The starting design was an antibody Fv modelled against a MoaF-like domain-containing protein from Actinomycetes. It sat with its third heavy-chain loop, CDR-H3, against the target's strands, flanked by CDR-H2 and the light-chain loops.

Target sequence: MTGNGFAPPPQNDKIGGPSTTELAGTVIEYTYSTGNRYRMEFDPQTLTFHLLEGSAPPHTVTLPYRARLIRCELYLVTWIVKPGIHVTLLVDLAERLVHVSAMMPPNQWEFFDLGHISVVQLPEESHL

Starting design: VH: QVQLVQSGAEVKKPGSSVKVSCKASGGTLSDSFISWVRQAPGQGLEWMGGIIVELGATNYAQKFQGRVTITADESTSTAYMELSSLRSEDTAVYYCARALSNLEFYMKWFDVWGQGTLVTVSS VL: AIRMTQSPSSVSASVGDRVTITCRASQGINSAVAWYQQKPGRAPKLLISTASILQSGVPSRFSGGGSGRGFTLTISSLQLEDFATYYCQQYFRIPLTFGQGTKVEIK

Computed backbone of the complex, before any changes:
Amino acid sequence: MTGNGFAPPPQNDKIGGPSTTELAGTVIEYTYSTGNRYRMEFDPQTLTFHLLEGSAPPHTVTLPYRARLIRCELYLVTWIVKPGIHVTLLVDLAERLVHVSAMMPPNQWEFFDLGHISVVQLPEESHL
Amino acid sequence: QVQLVQSGAEVKKPGSSVKVSCKASGGTLSDSFISWVRQAPGQGLEWMGGIIVELGATNYAQKFQGRVTITADESTSTAYMELSSLRSEDTAVYYCARALSNLEFYMKWFDVWGQGTLVTVSS
Amino acid sequence: AIRMTQSPSSVSASVGDRVTITCRASQGINSAVAWYQQKPGRAPKLLISTASILQSGVPSRFSGGGSGRGFTLTISSLQLEDFATYYCQQYFRIPLTFGQGTKVEIK
């Protein structure tokens, strides 16, 4: 992960927990209120999102990300799509929700939404 | 601030093809989902298809699948729509229209439109 | 494809009148609706995005509402420059689709 554009946060295990790669191997599918449905796949250093259905042609993007474990099954995830487009996603596996905030140039358009997770696939599926 | 300028009117015979250009000025197409929308005389607006310029990814309305090709050239900031096997029913004004696009979040309302290109198909 | 059905097809009105145009989707589309104004011989102009968000430079007499399947465009006090054809458009799913249009004419 690069820290280009911010200073690295202090590492303090008492506040907010450390950075994590625990999502690696996780796959989730979710739909925003805009109607766009995504599959997101986590690797240790990158995530890959696939637009499966929506208002644009299906496509796939792979990007570096950072994550923090907030509490059991609750992750704060961030990535930069491209300069000026920063996404923050709260992944709540327990409640099967994602919460997104993104700011996008040139108008500082905010995308602020809630998605229901329709598919969760963990690295070791319990029925295998 | 971004303007879309289209190529001029065309008169075509049935069975031929037409290629309409759409050039961006005052900005770039690289952040755009460019769509083509036509309007036959006295009729409403009909979406033909679109392209995510940065990815080259396209989708076409079923009615035009197999007859329409949409392309973009980022180096010239120009999108193109080619419609083949023209019929008299294809006589219309053809608009290009822009929606902002960013690989992940798509605002699919069209905030900038070209001036339109009249294509007349007559025998 | 998601059908967008506008009503009325036309309306005759006078300057100062309140005009309401409705648009219904063939399925739920949340708030993924835009509204356009088109004058004869001109390209459409975006008025409203996200069912209700007024675009920069659009007069405040225009407003939009609704969610799910039913949407409205309202002109609170019609002005001379508002005589035009109005279109709704869904952007919930490709293929993107427009309503058939509503012509607002001078009475």
């Amino acid at each position: 992960m690069t820290g280009n554009g911010f200073a690295p946060p202090p590492q303090n295990d008492k506040i907010g927990g450390p950075s994590t790669t625990e999502l690696a191997g996780t796959v989730i599918e979710y739909t925003y209120s805009t109607g766009n449905r995504y599959r997101m796949e986590f690797d240790p250093q990158t995530l890959t999102f696939h637009l499966l259905e929506g208002s644009a042609p299906p496509h796939t993007v792979t990007l570096p990300y950072r994550a923090r474990l907030i509490r059991c099954e609750l992750y704060l995830v961030t990535w930069i799509v491209k300069p000026g487009i920063h996404v923050t996603l709260l992944v709540d596996l327990a409640e099967r929700l994602v919460h997104v905030s993104a700011m996008m140039p040139p108008n500082q358009w905010e995308f602020f939404d809630l998605g229901h997770i329709s598919v969760v696939q963990l690295p070791e599926e319990s029925h295998l | 601030q971004v303007q879309l300028v289209q190529s001029g009117a065309e008169v075509k015979k049935p069975g031929s093809s037409v290629k309409v250009s759409c050039k961006a000025s005052g900005g770039t197409l690289s952040d755009s989902f460019i769509s083509w929308v036509r309007q036959a005389p006295g009729q409403g607006l009909e979406w033909m298809g679109g392209i995510i310029v940065e990815l080259g990814a396209t989708n076409y309305a079923q009615k035009f699948q197999g007859r329409v090709t949409i392309t973009a050239d980022e180096s010239t900031s120009t999108a193109y729509m080619e419609l083949s096997s023209l019929r008299s029913e294809d006589t219309a004004v053809y608009y290009c229209a822009r929606a902002l696009s960013n690989l992940e979040f798509y605002m699919k309302w069209f905030d900038v439109w070209g001036q339109g290109t009249l294509v007349t198909v007559s025998s | 494809a998601i059908r967008m059905t506008q009503s009325p097809s036309s309306v005759s009105a006078s300057v100062g009148d309140r005009v309401t145009i409705t648009c219904r989707a063939s399925q739920g589309i949340n708030s993924a609706v835009a509204w356009y104004q088109q004058k004869p011989g001109r390209a459409p102009k975006l008025l409203i995005s996200t069912a209700s968000i007024l675009q920069s430079g659009v007069p405040s007499r225009f407003s939009g509402g609704g969610s799910g399947r039913g949407f409205t465009l309202t002109i609170s006090s019609l002005q001379l420059e508002d005589f035009a054809t109005y279109y709704c458009q869904q952007y919930f799913r490709i293929p993107l689709t427009f309503g058939q249009g509503t012509k607002v004419e001078i009475k």

Numbering runs sequentially along each chain. Binder residues are labelled heavy or light, and unlabelled residues belong to the target. Heavy Glu104 lay against Phe49 and Trp79, and heavy Phe105 against a hydrophobic patch including Val87, Val100 and Phe111. Salt bridges joined heavy Glu54 to Lys82 and light Arg93 to Glu53.

All structures and outcomes here were computed, not measured. Each variant was built on and compared with the best design so far, called the template.

The first variant combined heavy F33A and T58F. Heavy Phe33 had rested on Pro57, which heavy Thr58 only grazed. Predicted affinity was about the same, and the template stayed. The alanine made no steady contact and the new phenylalanine still only brushed Pro57, so neither position seemed to carry much.

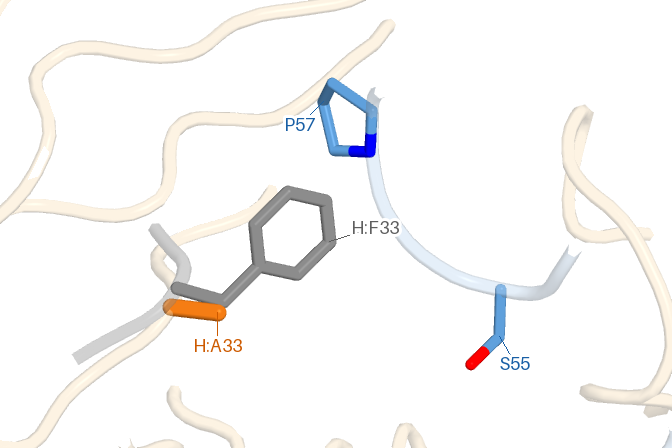
Heavy F33A is shown near Ser55 and Pro57, with the old side chain gray, the new one orange and target residues blue. Dashes in these pictures mark polar contacts in a single prediction; the text goes by what most predictions agree on, which may be fewer bonds.

Heavy N102D replaced an asparagine that lay against Ile85. This variant was predicted to bind more tightly and became the template. The aspartate contacted Met104 instead, and heavy Tyr106 picked up Leu51. With size nearly unchanged, the new charge may have settled the loop differently, though no salt bridge appeared at this position.

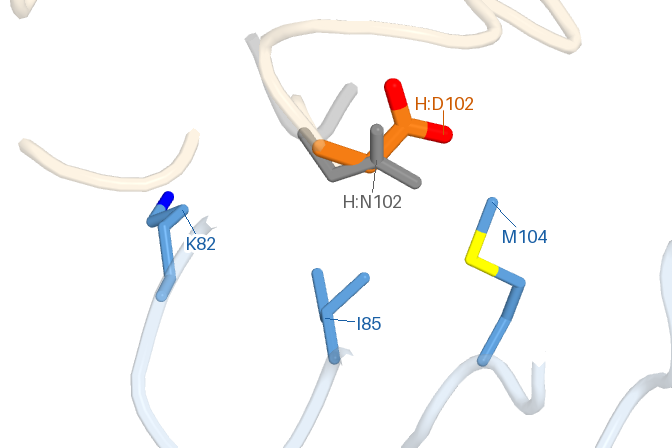
Heavy N102D is shown with Lys82, Ile85 and Met104.

Heavy Y106A removed a ring that touched Leu51, Ala56 and His59 and hydrogen-bonded to the last of these. The prediction hardly moved, and the change was set aside. Alanine retained only a backbone hydrogen bond to Ser55; light Ile53 reached Trp109, while heavy Met107 left Thr34. For all its contacts, the ring appeared dispensable.

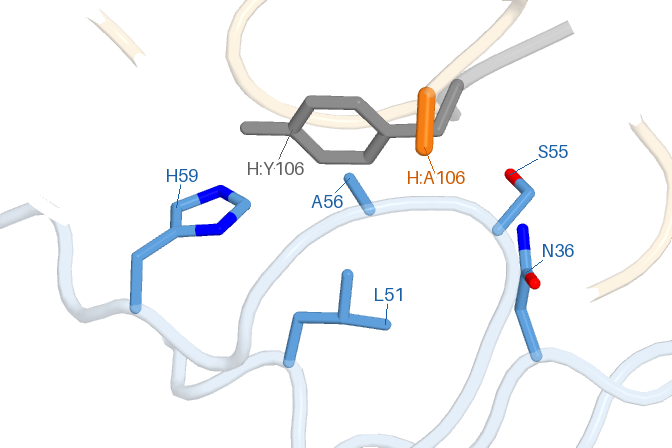
Heavy Y106A is shown among Leu51, Ser55, Ala56 and His59.

Heavy M107F came with light F92S. The methionine had spanned Thr34, Trp109 and Phe111, and the phenylalanine had covered Thr34 and Gly35. The pair was expected to reduce affinity and was dropped. Heavy Phe107 touched only Phe111, light Ser92 traded its packing for a backbone hydrogen bond with Ser55, and light Arg93 lost packing against Glu53. Thinner coverage probably mattered, but neither change could be singled out.

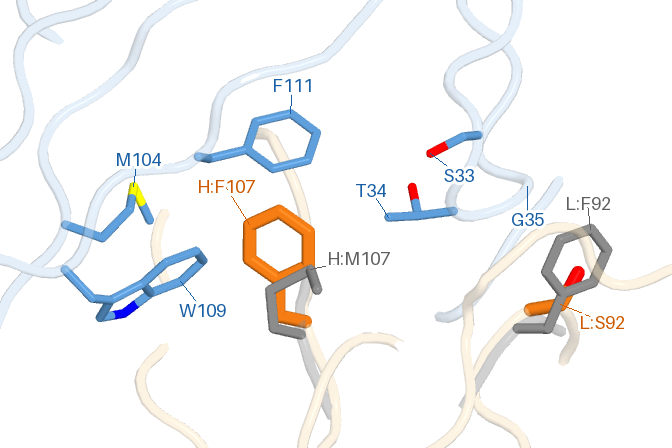
Light F92S and heavy M107F are shown with Thr34, Gly35, Trp109 and Phe111.

Heavy K108P exchanged a lysine that by then only skimmed Ser55. The variant came out ahead in the prediction and was carried forward. Proline nestled against Ser55, although heavy Tyr106 lost its Leu51 contact and His59 hydrogen bond, and light Arg93 left Gly54. Because proline restricts the backbone, it may have held CDR-H3 in a suitable shape.

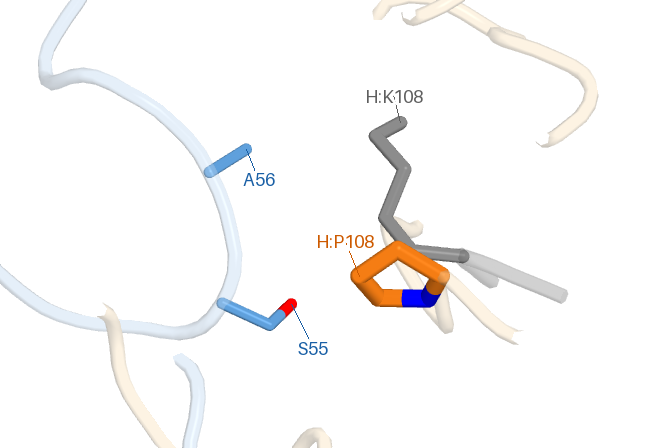
Heavy K108P is shown beside Ser55 and Ala56.

Heavy I52W and E54F altered CDR-H2, where the isoleucine touched Pro57 and His59 and the glutamate paired with Lys82. The variant was predicted to bind much more weakly and was discarded. Tryptophan lay on Ala56 and Pro57, while phenylalanine found no steady partner. Heavy Phe33 also left Pro57, and heavy Ser101 lost its backbone hydrogen bond to Lys82. Losing both polar links to that lysine was a plausible cause, though the bulky tryptophan may have shared the blame.

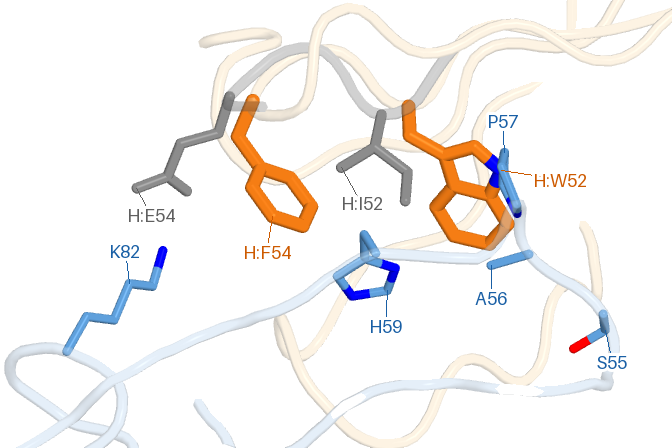
Heavy I52W and E54F are shown with Ala56, Pro57, His59 and Lys82.

Heavy L103P replaced a leucine that leaned on Val81 and made a backbone hydrogen bond to His59. Predicted affinity was lower, so leucine remained. Proline preserved both interactions and added Phe49 and Val61, leaving the decline unexplained by contacts. Its rigid backbone may have suited this part of the loop poorly.

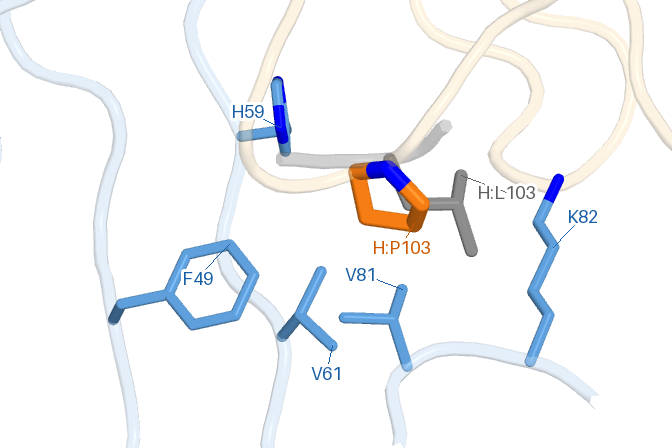
Heavy L103P is shown among Phe49, His59, Val61 and Val81.

Heavy Y106A returned, now with light S31Y. Heavy Tyr106 touched Ala56 and His59 and made backbone hydrogen bonds to Asn36 and Ser55; light Ser31 had no steady contact. The combination was predicted to boost binding, and both changes entered the template. Alanine held only the Ser55 bond, and light Tyr31 made no steady contact either. However, light Asn30 gained a hydrogen bond to Ser33, and light Arg93 regained Gly54, suggesting an indirect effect. Since Y106A had been tested alone only before heavy Pro108 arrived, the credit could not be divided.

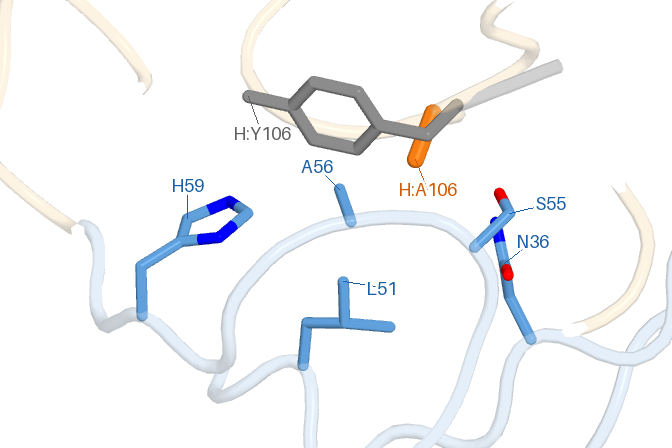
Heavy Y106A is shown with Asn36, Ser55, Ala56 and His59.

Heavy D102E lengthened the acidic side chain lying against Met104. It came out behind in the prediction, and aspartate stayed. Glutamate still reached Met104, but other contacts shifted: heavy Glu104 left Val81 for Tyr38, and hydrogen bonds from heavy Phe105 to Asn36 and light Asn30 to Ser33 disappeared. Taken with the asparagine result, this suggested that both short length and charge mattered.

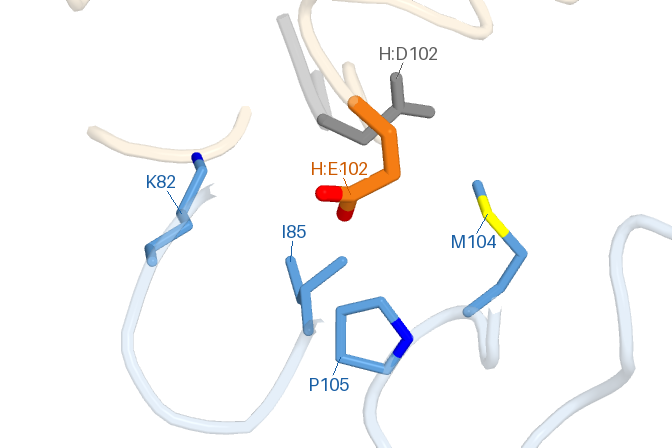
Heavy D102E is shown near Lys82, Ile85 and Met104.

Heavy A57V accompanied heavy F105L. The alanine had only glancing contact with Pro57, Pro58 and His59, whereas the phenylalanine met Tyr32, Val87, Val100, Ala102, Met104 and Phe111. Together they were predicted to diminish binding, and neither was kept. Valine remained peripheral. Leucine touched Met104, Trp109 and Phe111 but missed the rest of the patch, which was the likelier cause, although it was not tested alone.

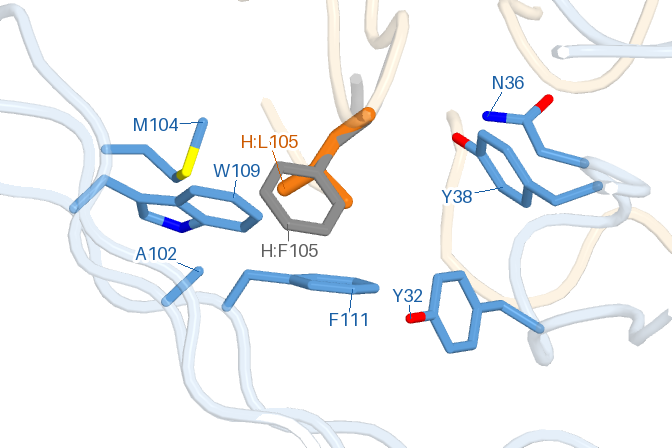
Heavy F105L is shown with Tyr32, Ala102, Met104, Trp109 and Phe111.

Heavy E104Q neutralized a glutamate that lay against Phe49, Trp79 and Val81, hydrogen-bonding to Trp79 and, through its backbone, to Tyr38. Predicted binding was essentially unchanged, as was the template. Glutamine reproduced all these interactions, implying that shape and hydrogen bonding counted for more than charge.

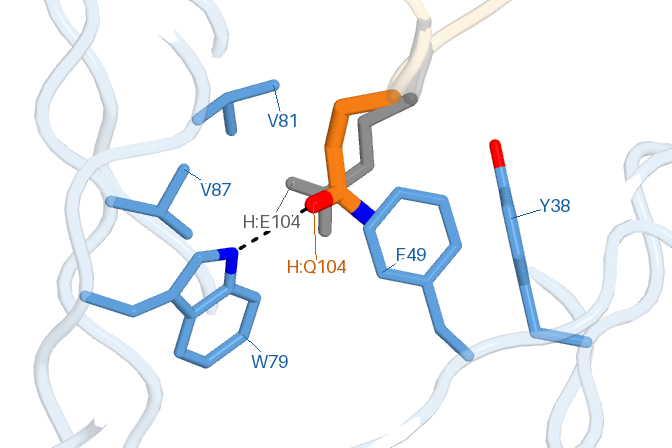
Heavy E104Q is shown among Tyr38, Phe49, Trp79 and Val81.

Light I94L moved the branch point of a side chain resting on Ser55 and Ala56, at a residue whose backbone bonded to Gly54. The variant came out about level in the prediction and was not adopted. Leucine kept these contacts and added Pro57, while light Arg93 left Gly54. Either aliphatic shape seemed to fit.

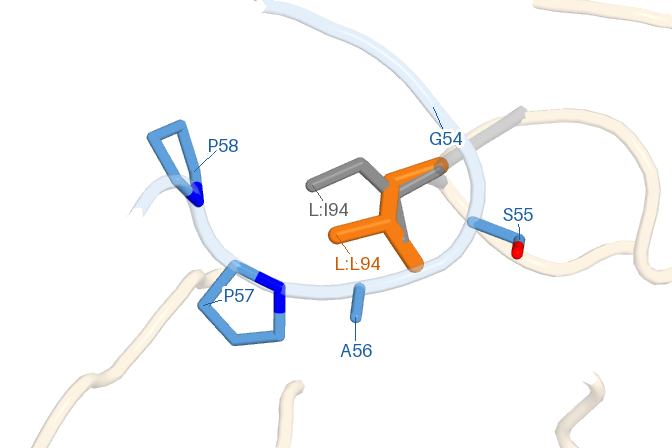
Light I94L is shown beside Gly54, Ser55, Ala56 and Pro57.

Heavy L100M and light F92W changed residues touching Pro106 and the Thr34–Gly35 turn, respectively. Expected affinity remained similar, and the template stood. Methionine still met Pro106, and tryptophan extended to Ser33. Lost hydrogen bonds from heavy Phe105 to Asn36 and light Asn30 to Ser33 may have offset the broader coverage.

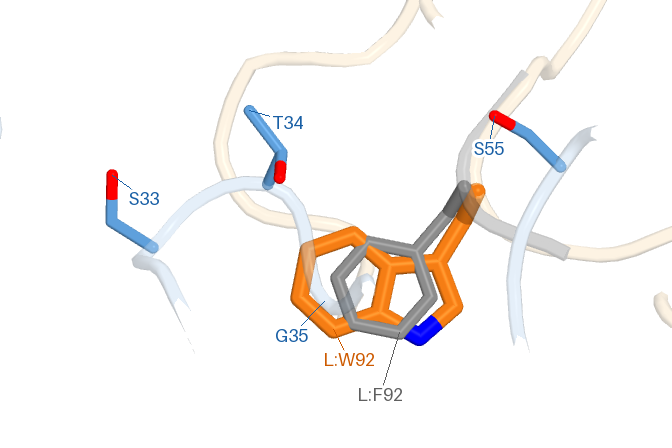
Light F92W is shown with Ser33, Thr34 and Gly35.

Light F92Y added a hydroxyl to the same ring over Thr34 and Gly35. It made little difference to predicted affinity, so phenylalanine was retained. Tyrosine covered the same residues, and its hydroxyl apparently found no partner on the target.

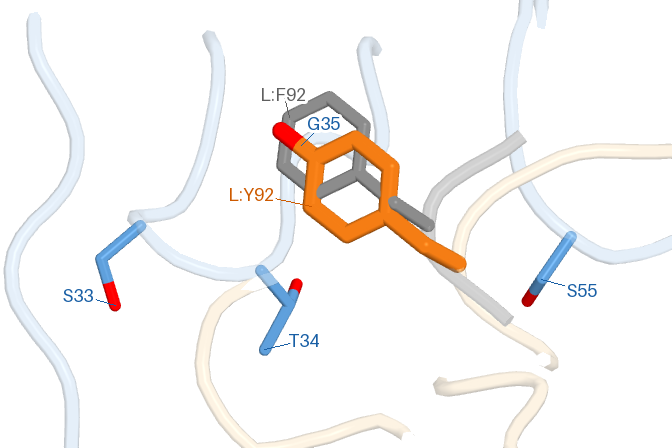
Light F92Y is shown near Ser33, Thr34 and Gly35.

Heavy E104M and light N30S replaced the glutamate bonded to Trp79 and an asparagine bonded to both the backbone and side chain of Ser33. This variant was predicted to bind more weakly and was left behind. Methionine preserved the packing and the Tyr38 backbone bond but lost the hydrogen bond to Trp79, while serine held only the backbone of Ser33. Either polar loss could have contributed.

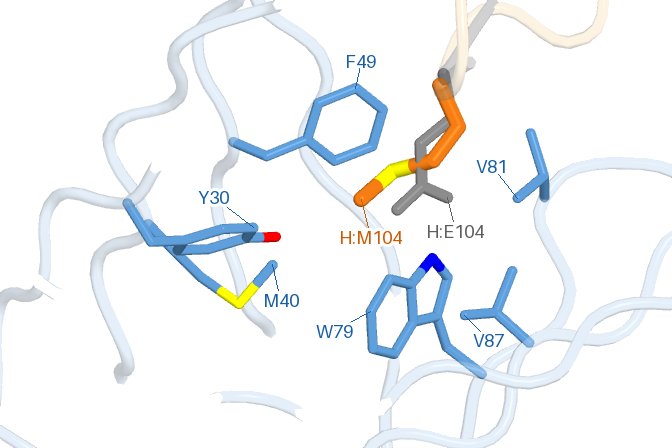
Heavy E104M is shown among Phe49, Trp79, Val81 and Val87.

Heavy F105Y put a hydroxyl on the ring occupying the patch around Val87, Val100 and Phe111. The change was expected to reduce affinity and was not kept. Tyrosine touched the same residues but lost the backbone hydrogen bond to Asn36. An unpartnered hydroxyl in such nonpolar surroundings probably carried a cost.

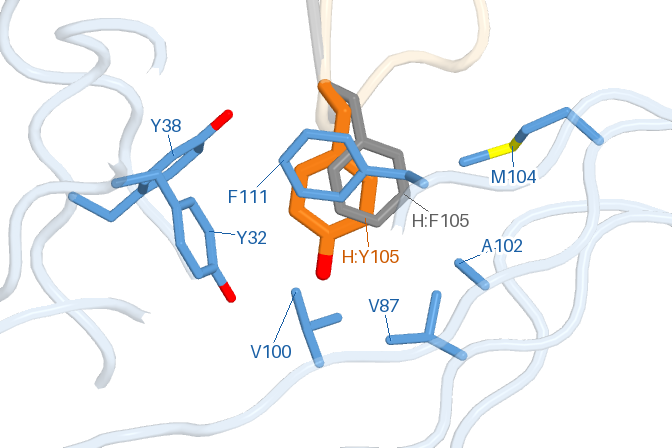
Heavy F105Y is shown with Tyr32, Val87, Val100, Met104 and Phe111.

Heavy S101D and F105V changed the serine whose backbone bonded to Lys82 and, again, the phenylalanine in the hydrophobic patch. The pair came out behind in the prediction, leaving the template intact. Aspartate added a salt bridge to Lys82, but valine reached only Met104 and Phe111 within the patch. The lost packing probably outweighed any electrostatic gain, though the two changes were not separated.

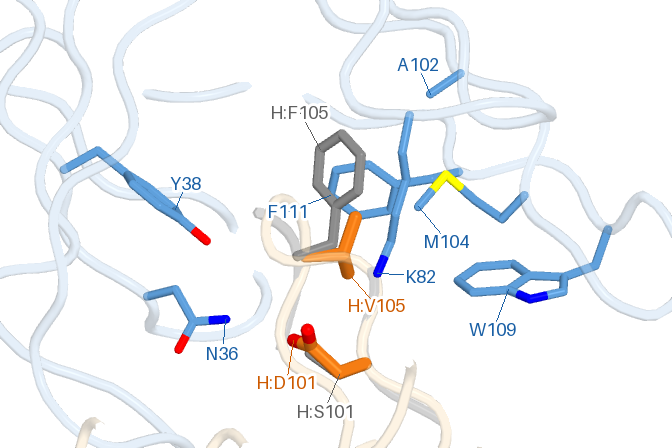
Heavy F105V and S101D are shown with Asn36, Lys82, Met104 and Phe111.

The best design overall carried heavy N102D, Y106A and K108P with light S31Y. It was predicted to bind far more tightly than the starting design, and its interface was modelled with confidence.

Final design: VH: QVQLVQSGAEVKKPGSSVKVSCKASGGTLSDSFISWVRQAPGQGLEWMGGIIVELGATNYAQKFQGRVTITADESTSTAYMELSSLRSEDTAVYYCARALSDLEFAMPWFDVWGQGTLVTVSS VL: AIRMTQSPSSVSASVGDRVTITCRASQGINYAVAWYQQKPGRAPKLLISTASILQSGVPSRFSGGGSGRGFTLTISSLQLEDFATYYCQQYFRIPLTFGQGTKVEIK

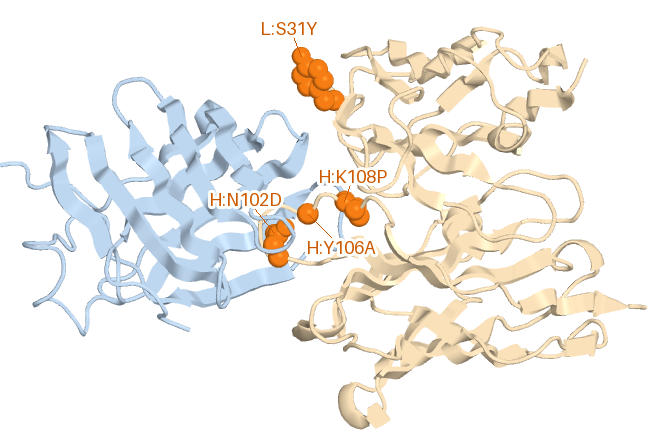
The whole final complex is shown with the target pale blue, the binder pale orange and side chains differing from the start as orange spheres.

For this target, the predictions favored an interface centred on CDR-H3. Heavy position 105 did best with phenylalanine filling the hydrophobic patch, and position 104 with glutamate or glutamine hydrogen-bonded to Trp79. Around them, the preferred heavy residues were aspartate at 102, leucine at 103 and proline at 108, while alanine sufficed at 106. Light position 92 accepted any of the aromatic rings tried, and light 94 either isoleucine or leucine.

The predictions argued against tyrosine at heavy 105, glutamate at heavy 102 and proline at heavy 103. On the less certain evidence of paired changes, they also favored keeping heavy Glu54 against Lys82, heavy Met107 against Trp109 and Phe111, and light Asn30 against Ser33, while avoiding smaller side chains at heavy 105 and, especially, two bulky aromatics at heavy 52 and 54.